# Reading an antibody interface one swap at a time: a NIPSNAP domain protein

The target is a NIPSNAP domain-containing protein from Actinomycetota, possibly one domain of the full protein. The binder is an antibody Fv with two chains, VH and VL. Every structure and every binding effect described here was computed; none was measured in a laboratory.

Target sequence: MLEMGFFRVREAKVDDLRSWMKEIEDREGEVLETFRNEGTRHERAFLLEGSDGPVLVYVMEVDDPEKARRAYADSKLPIDAEHRRVMGEVLVGGAEAEELLNISARRER

Starting design, VH and VL: VH: QVQLQHSGGGLEQPGGSLRISCAASGFTSSNNEESWVRQAPGKGLQWVSTIDDFLGILHYADSVRGRFTVSRDTSKNMVYLQMNSLRVEDTALYYCVKEEFGNDFWGQGTLVTVSS VL: DIQMTQSPATLSVSPGETVTLSCRASQSVGSGVAWYRHKAGQAPMILVSGASNRGSGAPARFSGSGYGTEFTLTITSLQSEDFAVYYCLQTFRFKHTFGQGTKVEVK

Modelled complex:
């Protein structure tokens, strides 16, 4: 299942966000352990310029969204704790998005 | 049926601590925010805290930051608000609120009284 | 913090009237505004989210509009259950802010 998150970024913290995302990429082994615990198959994040400031767009492919969120919330892995802390510092709000289309070709073979 | 059940309120002295809780049932979506909102006697609604389900990020009103802590017990579908260093101005009816895609669901509220 | 200022503070009206309640944000909040009706002895009820999206349980007589800093809630043909306190809430920031409320009372 694809899960989307839309978050407003504090303008003064945009460079901190970029630095953190680069650090995550360099720590792929720890990220893959998080993915195993969550049932996450793919994660992408985008920064775009919105009319009311910068917006972080998260896209995650997960087996079970509720299980993934609970595993992340309960995680004791250091990278997950750091991620929660950094996101709490750089994000200032949720951004509104209207889903216009949700079509899936197939779920499994 | 979606329901939020409160427990744990009561009377405490300034500087004391209380933990209040909220049990959730009947929810079918995992895309939720969980919030605490309070209303002091004769006053309007005041937002207290939110836990964001997508990123698990905690946010607090400035008046409670450092004193209150939100936590969850996922095995019991419970949300907790640990209130430390209580002040008289924390006296209020406390609601837990669970948001689901433009709708929200409110508990009945739990009264917390702080007086010396 | 973003301040939300509601006006009027109190509105005295008769059943069946149409009323408009106002909410002003201290800075742009886009469409990130919700409206609530709060009757004494009950939990607040969401009427509108996203400035104009009626909540699933909200009666059709409620409608919201606005963007940026100015928002309105319109109630057509007031019913007895509509004599209550109304709140706007900005959700544009995670640190949410309620307005101080507008009391709608029977004339």
């Amino acid at each position: 299942m694809l899960e989307m998150g839309f978050f407003r970024v504090r303008e003064a913290k945009v460079d901190d966000l970029r630095s953190w995302m680069k650090e995550i990429e360099d720590r792929e082994g720890e990220v893959l352990e998080t993915f195993r615990n969550e049932g996450t198959r793919h994660e992408r994040a985008f920064l775009l310029e919105g009319s009311d400031g910068p917006v972080l767009v998260y896209v995650m492919e997960v087996d079970d969204p509720e299980k993934a969120r609970r595993a992340y919330a309960d995680s004791k892995l250091p990278i997950d704790a750091e991620h929660r802390r950094v996101m709490g510092e750089v994000l200032v709000g949720g951004a509104e998005a209207e889903e216009l289309l949700n079509i899936s070709a197939r779920r499994e073979r | 049926q979606v329901q939020l059940q409160h427990s744990g309120g009561g009377l405490e002295q300034p500087g004391g601590s209380l933990r209040i809780s909220c049990a959730a049932s009947g929810f079918t979506s995992s895309n939720n925010e969980e919030s605490w909102v309070r209303q002091a006697p004769g006053k309007g609604l005041q937002w207290v805290s939110t836990i964001d389900d997508f990123l698990g990020i905690l946010h607090y009103a400035d008046s409670v930051r450092g004193r209150f802590t939100v936590s969850r017990d996922t095995s019991k579908n419970m949300v907790y608000l640990q209130m430390n260093s209580l002040r008289v101005e924390d006296t209020a009816l406390y609601y837990c609120v669970k948001e689901e895609f433009g709708n929200d669901f409110w508990g009945q509220g739990t009264l917390v009284t702080v007086s010396s | 913090d973003i301040q939300m200022t509601q006006s009027p503070a109190t509105l005295s009206v008769s059943p069946g009237e149409t009323v408009t309640l106002s909410c002003r944000a201290s800075q742009s909040v886009g469409s990130g505004v919700a409206w609530y009706r709060h009757k004494a002895g009950q939990a607040p009820m969401i009427l509108v989210s996203g400035a104009s999206n009626r909540g699933s349980g909200a009666p059709a007589r409620f409608s919201g509009s606005g963007y940026g800093t100015e928002f309105t809630l319109t109630i057509t043909s007031l019913q007895s259950e509509d004599f209550a306190v109304y709140y706007c809430l900005q959700t544009f920031r995670f640190k949410h802010t309620f307005g101080q409320g507008t009391k709608v009372e029977v004339k």

Residues are numbered sequentially along each chain as shown, not by an antibody numbering scheme.

The site on the target combined two kinds of surface. One was greasy: strand residues M4, G5, F7, Y58 and M60, with V92 and G93 on a neighboring strand and M87 on a helix. The other was charged, with R8, R69, D52 and E66 around the greasy patch and E96, E98 and E99 in a nearby loop.

In the starting model, VH F54 and L55 covered the greasy strands, and I57 rested on M87 and G88. VH S30 and N31 hydrogen-bonded to R69. On the other chain, VL F94 sat over F7, L91, V92 and G93 and also made a backbone-to-backbone hydrogen bond with V92. VL F92 lay against R8 and D52, R93 against V92, and Y67 hydrogen-bonded to D52.

Each step below tested one or more swaps on the incumbent, the best design so far. The heading names the swaps, which is a good place to pause and guess.

## 1. VL F92D

Step 1 replaced F92 in CDR-L3 with aspartate, and the swap was predicted to diminish binding greatly. The incumbent stayed as it was. F92 had been a broad aromatic ring against the target's R8 and D52. The model found no placement it trusted for the variant, so there were no new contacts to read. A likely reason is charge: D92 would have put a second acid near D52, and any attraction to R8 evidently did not make up for it.

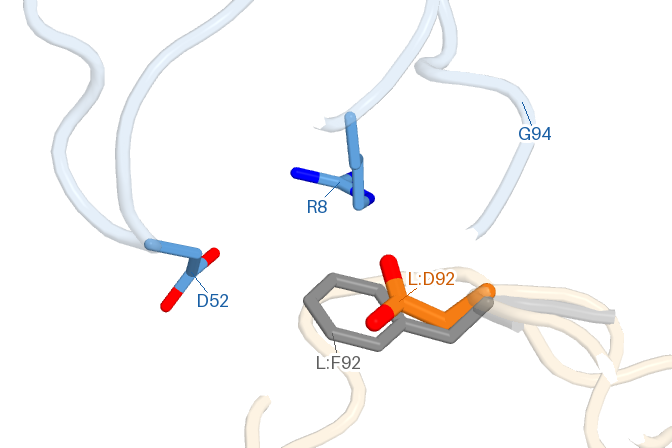
VL F92D laid onto the earlier design's pose, with the old side chain in gray, the new one in orange and target residues R8, D52 and G94 in blue. Here and below, any dashes link polar atoms that lie close in one sampled model; the text counts only contacts that most of the models share.

## 2. VL F94E

Step 2 put glutamate at position 94 of CDR-L3, and binding was again predicted to weaken by a large margin. The swap was dropped. F94 had lain on F7, L91, V92 and G93, a mostly nonpolar patch. No reliable pose came back for E94. The probable cause is simple: a charged side chain is costly to place against a greasy surface that offers it no partner.

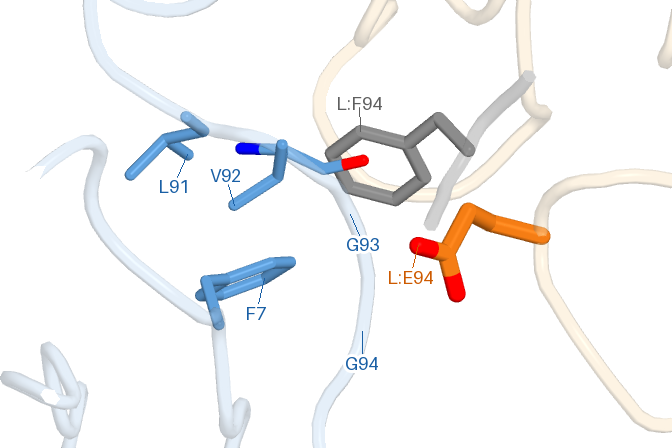
VL F94E beside target residues F7, L91, V92, G93 and G94.

## 3. VH L55F, VH G56T and VL F92M

Step 3 combined two swaps in CDR-H2 with one in CDR-L3, and the trio was predicted to weaken binding greatly. None was kept. In the incumbent, VH L55 filled a greasy spot formed by F7, Y58 and M87, VH G56 only grazed Y72 and R84, and VL F92 covered R8 and D52. The model could not settle the new complex with any confidence. Because the three swaps came together, the contacts cannot say which of them did the harm.

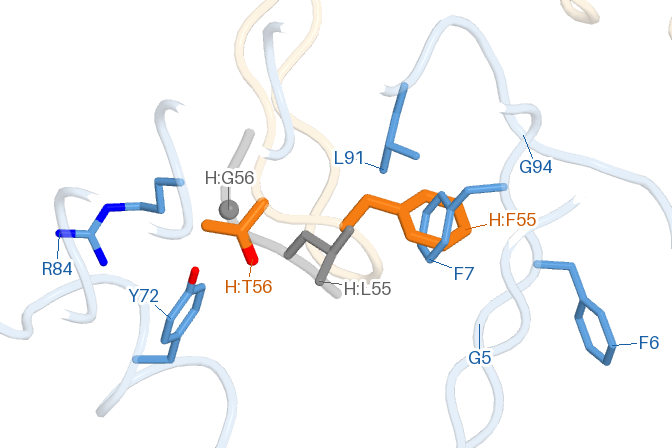
VH L55F and G56T laid onto the earlier design's pose, near target residues G5, F6, F7, Y72, R84, L91 and G94.

## 4. VL F92Y

Step 4 returned to VL position 92 with a gentler change, tyrosine for phenylalanine, yet the prediction was still a large loss of binding. F92 remained in the incumbent. Tyrosine keeps the aromatic ring and adds only a hydroxyl, which might have been expected to sit comfortably beside R8 and D52. With no trustworthy pose for Y92, the contacts do not explain the result. It suggests only that this position tolerated little change, even a small polar addition.

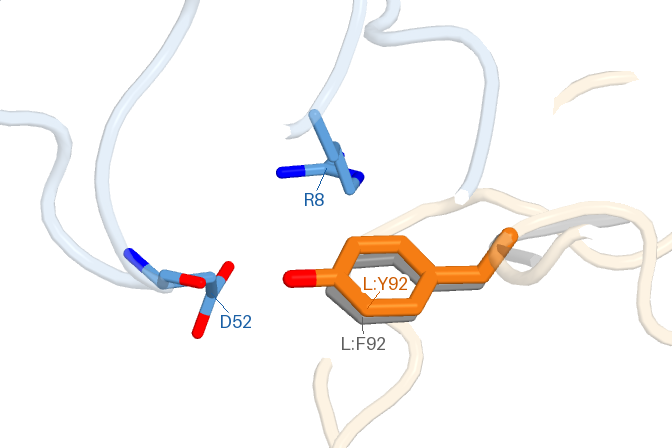
VL F92Y laid onto the earlier design's pose, with target residues R8 and D52.

## 5. VH L55Q, VL G30N and VL R93I

Step 5 changed one residue in each of three loops, CDR-H2, CDR-L1 and CDR-L3, and together the swaps were predicted to diminish binding severely. The incumbent was unchanged. VH L55 had packed on F7, Y58 and M87, VL G30 had touched D52 only lightly, and VL R93 had rested on V92. No pose was dependable for the new combination. Polar Q55 facing a greasy pocket is a plausible contributor, but the step did not isolate it.

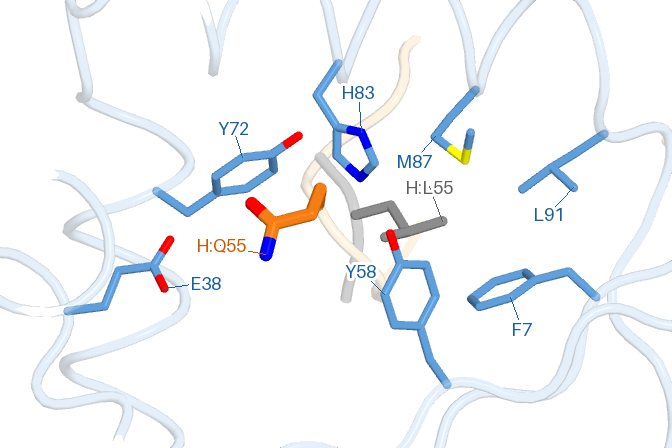
VH L55Q laid onto the earlier design's pose, near target residues F7, E38, Y58, Y72, H83, M87 and L91.

## 6. VH G102F, VL R93T and VL F94W

Step 6 changed one residue in CDR-H3 and two in CDR-L3, and the set was predicted to strengthen binding. All three swaps were carried forward into a new incumbent. VH G102 had made no steady contact with the target; F102 packed on E96 and its backbone hydrogen-bonded to the same residue. Its neighbor VH F101 now reached A97 and E98. VL T93 kept the contact with V92, while W94 kept all of F94's contacts, including the backbone pairing with V92, and added G94. One drawback appeared: the binder's own VH E99 now sat close to the target's E96, acid against acid. Extra aromatic surface probably helped, though the shares of the three swaps are unknown.

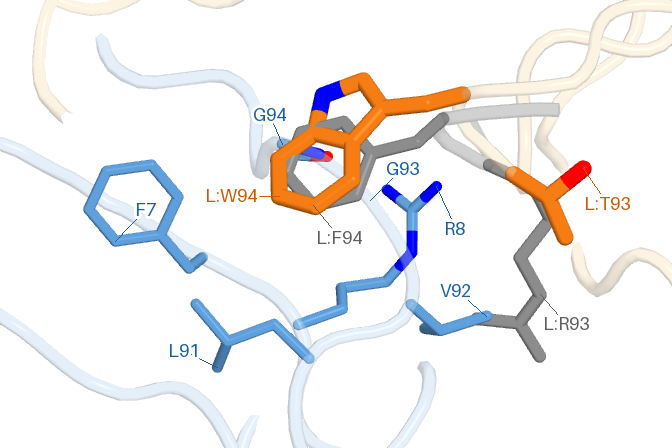
VL F94W and R93T beside target residues F7, R8, L91, V92, G93 and G94.

## 7. VH F101R

Step 7 placed arginine in CDR-H3 where F101 had been, and predicted binding was essentially unchanged. The incumbent therefore kept F101. The ring had packed on A97 and E98, whereas R101 settled into no steady contact, despite the acids nearby. VL T93 also lost its hold on V92. On the other side of the ledger, VH E99 no longer crowded E96. Relief of that repulsion may have offset the lost packing.

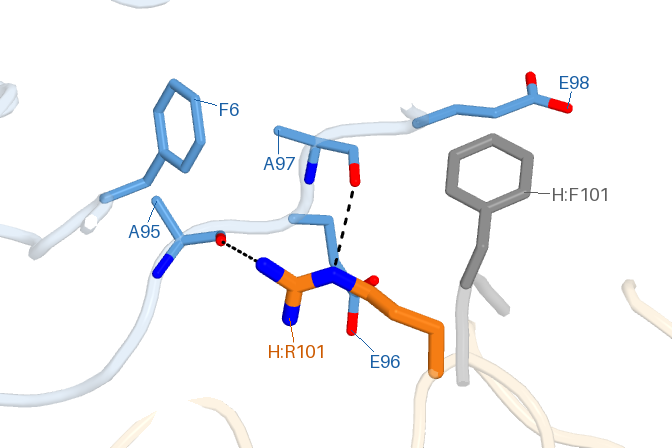
VH F101R near target residues F6, A95, E96, A97 and E98.

## 8. VL G30Y

Step 8 gave CDR-L1 a tyrosine in place of G30, and the swap was predicted to boost binding. Y30 joined the incumbent. Glycine, with no side chain, had barely met D52. Tyrosine packed on D52 and hydrogen-bonded to E11. Elsewhere, VH T74 gained packing and a hydrogen bond with E66 and VL F92 reached V92, while VH I57 lost M87 and VL Y67 lost its hydrogen bond to D52. The likely benefit is that tyrosine offers both a ring and a polar group to an acidic edge that glycine left empty.

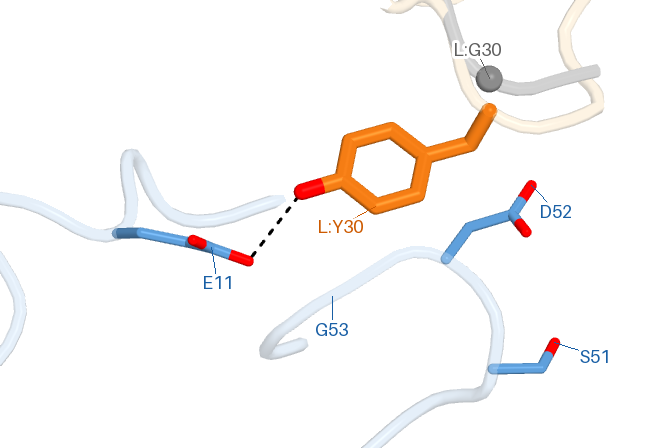
VL G30Y near target residues E11, S51, D52 and G53.

## 9. VH F101N, VH F102K and VL W94L

Step 9 replaced three aromatic residues, two in CDR-H3 and one in CDR-L3, and binding was predicted to fall dramatically. The incumbent kept all three aromatics. VH F101 had packed on E96, A97 and E98, VH F102 had by then only brushed E96, and VL W94 had covered F7, L91, V92, G93 and G94. The model offered no believable pose for the variant. Loss of aromatic surface is the common thread, but the separate effects cannot be told apart.

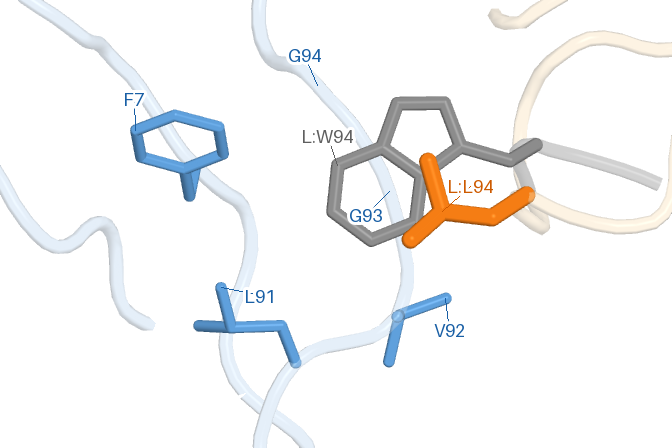
VL W94L beside target residues F7, L91, V92, G93 and G94.

## 10. VL S31K

Step 10 exchanged S31 in CDR-L1 for lysine, and the prediction was weaker binding. S31 stayed. Lysine opposite D52 looks attractive on charge alone, but S31 had already hydrogen-bonded to D52 through both its backbone and its side chain, and K31 merely skimmed that residue. VL Y30 also lost its hydrogen bond to E11, and VL F92 lost V92. VL Y67 regained D52 and VH I57 regained M87, apparently too little to compensate. The inference is that a small polar residue fitted here better than a long charged one.

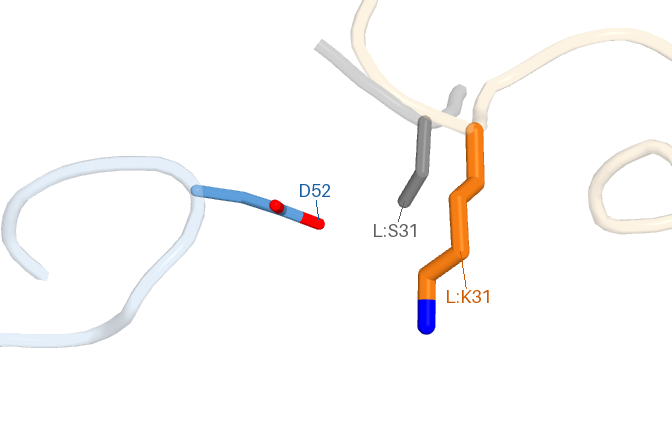
VL S31K near target residue D52.

## 11. VL Y30N

Step 11 tested asparagine at the VL position where tyrosine had replaced glycine, and it was predicted to diminish binding. The incumbent retained Y30. N30 still packed on D52 but no longer hydrogen-bonded to E11. Two more hydrogen bonds disappeared elsewhere: VH T74 to E66, and VL Y67 to the backbone of S51. Asparagine is polar too, so its smaller size is the likelier reason that E11 was lost.

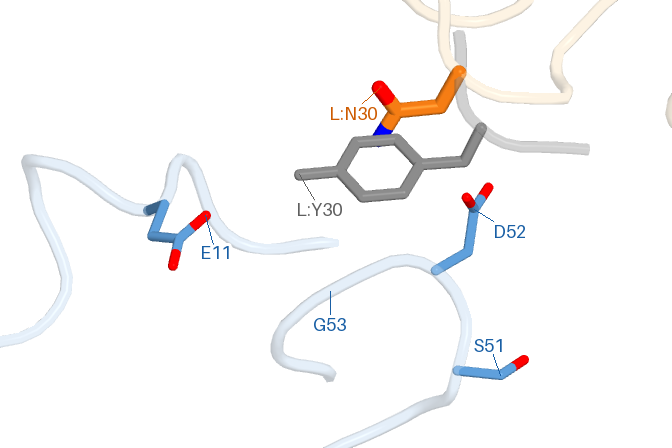
VL Y30N near target residues E11, S51, D52 and G53.

## 12. VH S30I, VH L55F and VL T91Y

Step 12 brought swaps in CDR-H1, CDR-H2 and CDR-L3, and the group was predicted to strengthen binding. All three entered the incumbent. VH S30 no longer had a steady contact by this stage; I30 packed on M4, F6 and E99. VH F55 kept L55's contacts with F7, Y58 and M87 and added L91. VL T91 had been idle, and Y91 both packed on E96 and hydrogen-bonded to it. VL F92 lost V92. More nonpolar surface on a greasy patch is a reasonable explanation, although credit cannot be divided. L55F had also been part of step 3, so it was evidently not unfavorable in every setting.

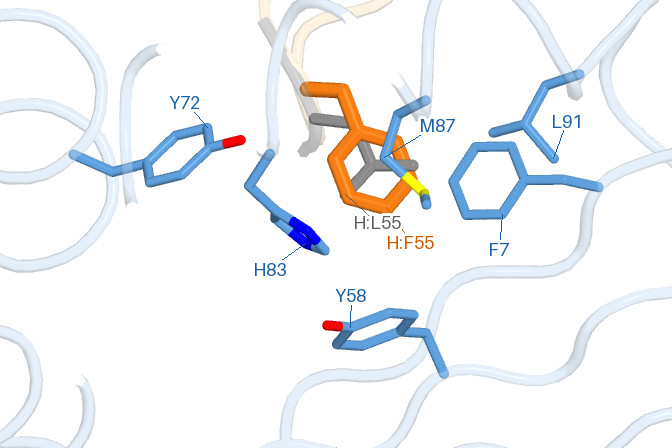
VH L55F near target residues F7, Y58, Y72, H83, M87 and L91.

## 13. VH I30V

Step 13 trimmed I30 in CDR-H1 to valine, and predicted binding held level. With no gain, I30 was kept. V30 still packed on M4 but gave up F6 and E99. The two side chains are both nonpolar and differ little in size, which may be why the lost contacts mattered so little.

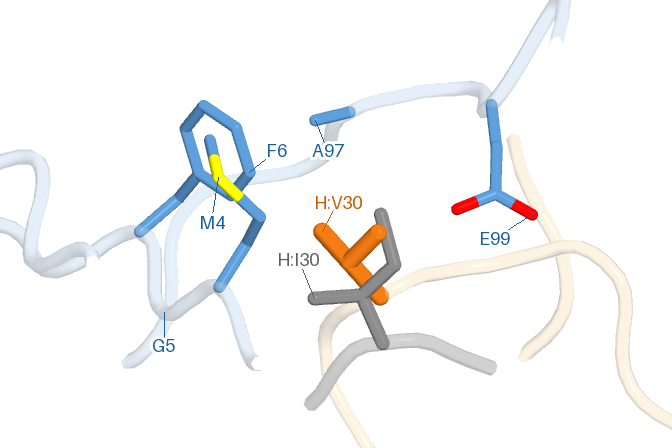
VH I30V near target residues M4, G5, F6, A97 and E99.

## 14. VH I30A, VH N31F and VH E33G

Step 14 altered three residues of CDR-H1 together, and binding was predicted to drop sharply. The incumbent kept its loop. I30 had packed on M4, F6 and E99; A30 only brushed E3 and R69. The side chain of N31 had hydrogen-bonded to the backbones of F6 and A95, and F31 replaced that with packing on F6. The side chain of E33 had hydrogen-bonded to the backbone of G94, and G33 made no steady contact. VH F54 gained M60 and I57 gained M87, without rescuing the design. The lost hydrogen bonds probably mattered, but the step does not show which swap cost most.

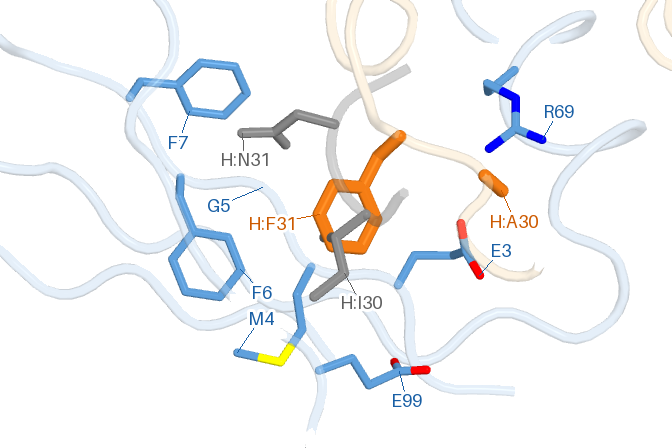
VH N31F and I30A near target residues E3, M4, G5, F6, F7, R69 and E99.

## 15. VL N53R

Step 15 changed N53 in CDR-L2 to arginine, and the swap was predicted to boost binding. R53 was carried forward. N53 had made no steady contact, while R53 formed a salt bridge with E96. VH F54 also picked up M60. Opposite charges meeting at a previously unused position is the natural explanation.

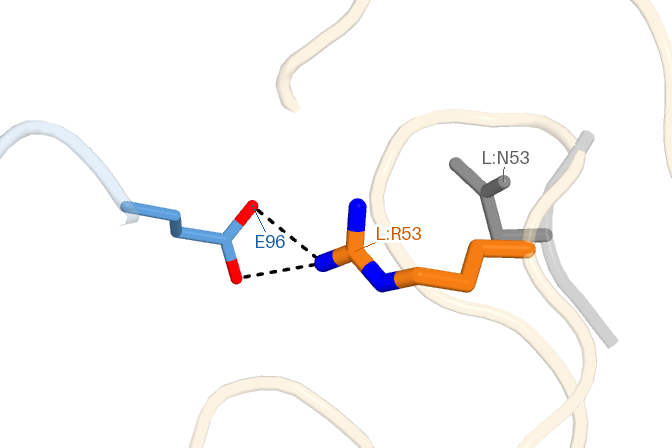
VL N53R near target residue E96.

## The overall best design

The design from step 15 finished as the overall best, with binding predicted to be far stronger than the starting design's and a confidently modeled interface. Relative to the start it carried S30I, L55F and G102F in VH, and G30Y, N53R, T91Y, R93T and F94W in VL.

Final design, VH and VL: VH: QVQLQHSGGGLEQPGGSLRISCAASGFTSINNEESWVRQAPGKGLQWVSTIDDFFGILHYADSVRGRFTVSRDTSKNMVYLQMNSLRVEDTALYYCVKEEFFNDFWGQGTLVTVSS VL: DIQMTQSPATLSVSPGETVTLSCRASQSVYSGVAWYRHKAGQAPMILVSGASRRGSGAPARFSGSGYGTEFTLTITSLQSEDFAVYYCLQYFTWKHTFGQGTKVEVK

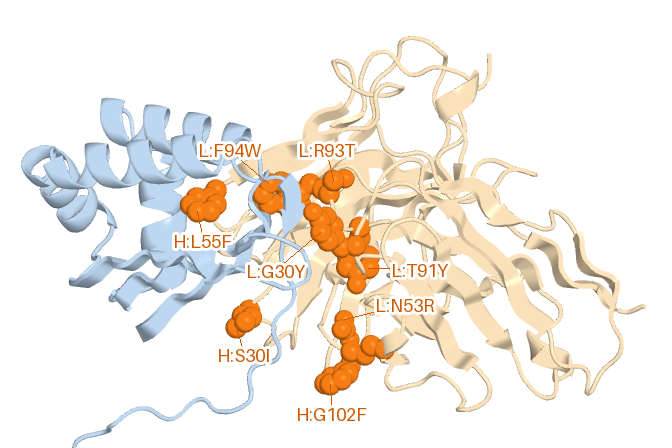
The whole final complex, with the target in pale blue, the binder in pale orange and the side chains that differ from the start as orange spheres.

## What this target wants from a binder

The predictions favored large nonpolar side chains over the greasy strands. In the final model, VH F54 and F55 and VL W94 covered F7 and its neighbors. Position 94 of VL called for an aromatic residue: glutamate there was badly unfavorable by itself, while tryptophan appeared in a favorable set and leucine in a poor one. VH 55 accepted leucine or phenylalanine, and glutamine is doubtful. VH 30 suited isoleucine or valine about equally; alanine was tried only in a poor combination.

VL F92 is best left alone, since aspartate and even tyrosine were each predicted to cost a great deal.

The acidic edges wanted partners matched in both charge and size. At VL 53, arginine paired with E96. At VL 30, tyrosine served E11 and D52 better than glycine or asparagine did, and at VL 31 serine held D52 better than lysine. Positive charge alone was therefore no guarantee, as the neutral VH F101R also showed. VL Y91 and VH F102 made contacts with the acidic loop, but each arrived alongside other swaps, so their individual worth remains open.

Finally, the predictions favored keeping polar residues that already had partners: VH D53, in a salt bridge with R69, and probably VH N31 and E33, which bonded to the target's backbone. The things to avoid are acids against the greasy patch or beside D52, and the removal of several aromatic residues at once.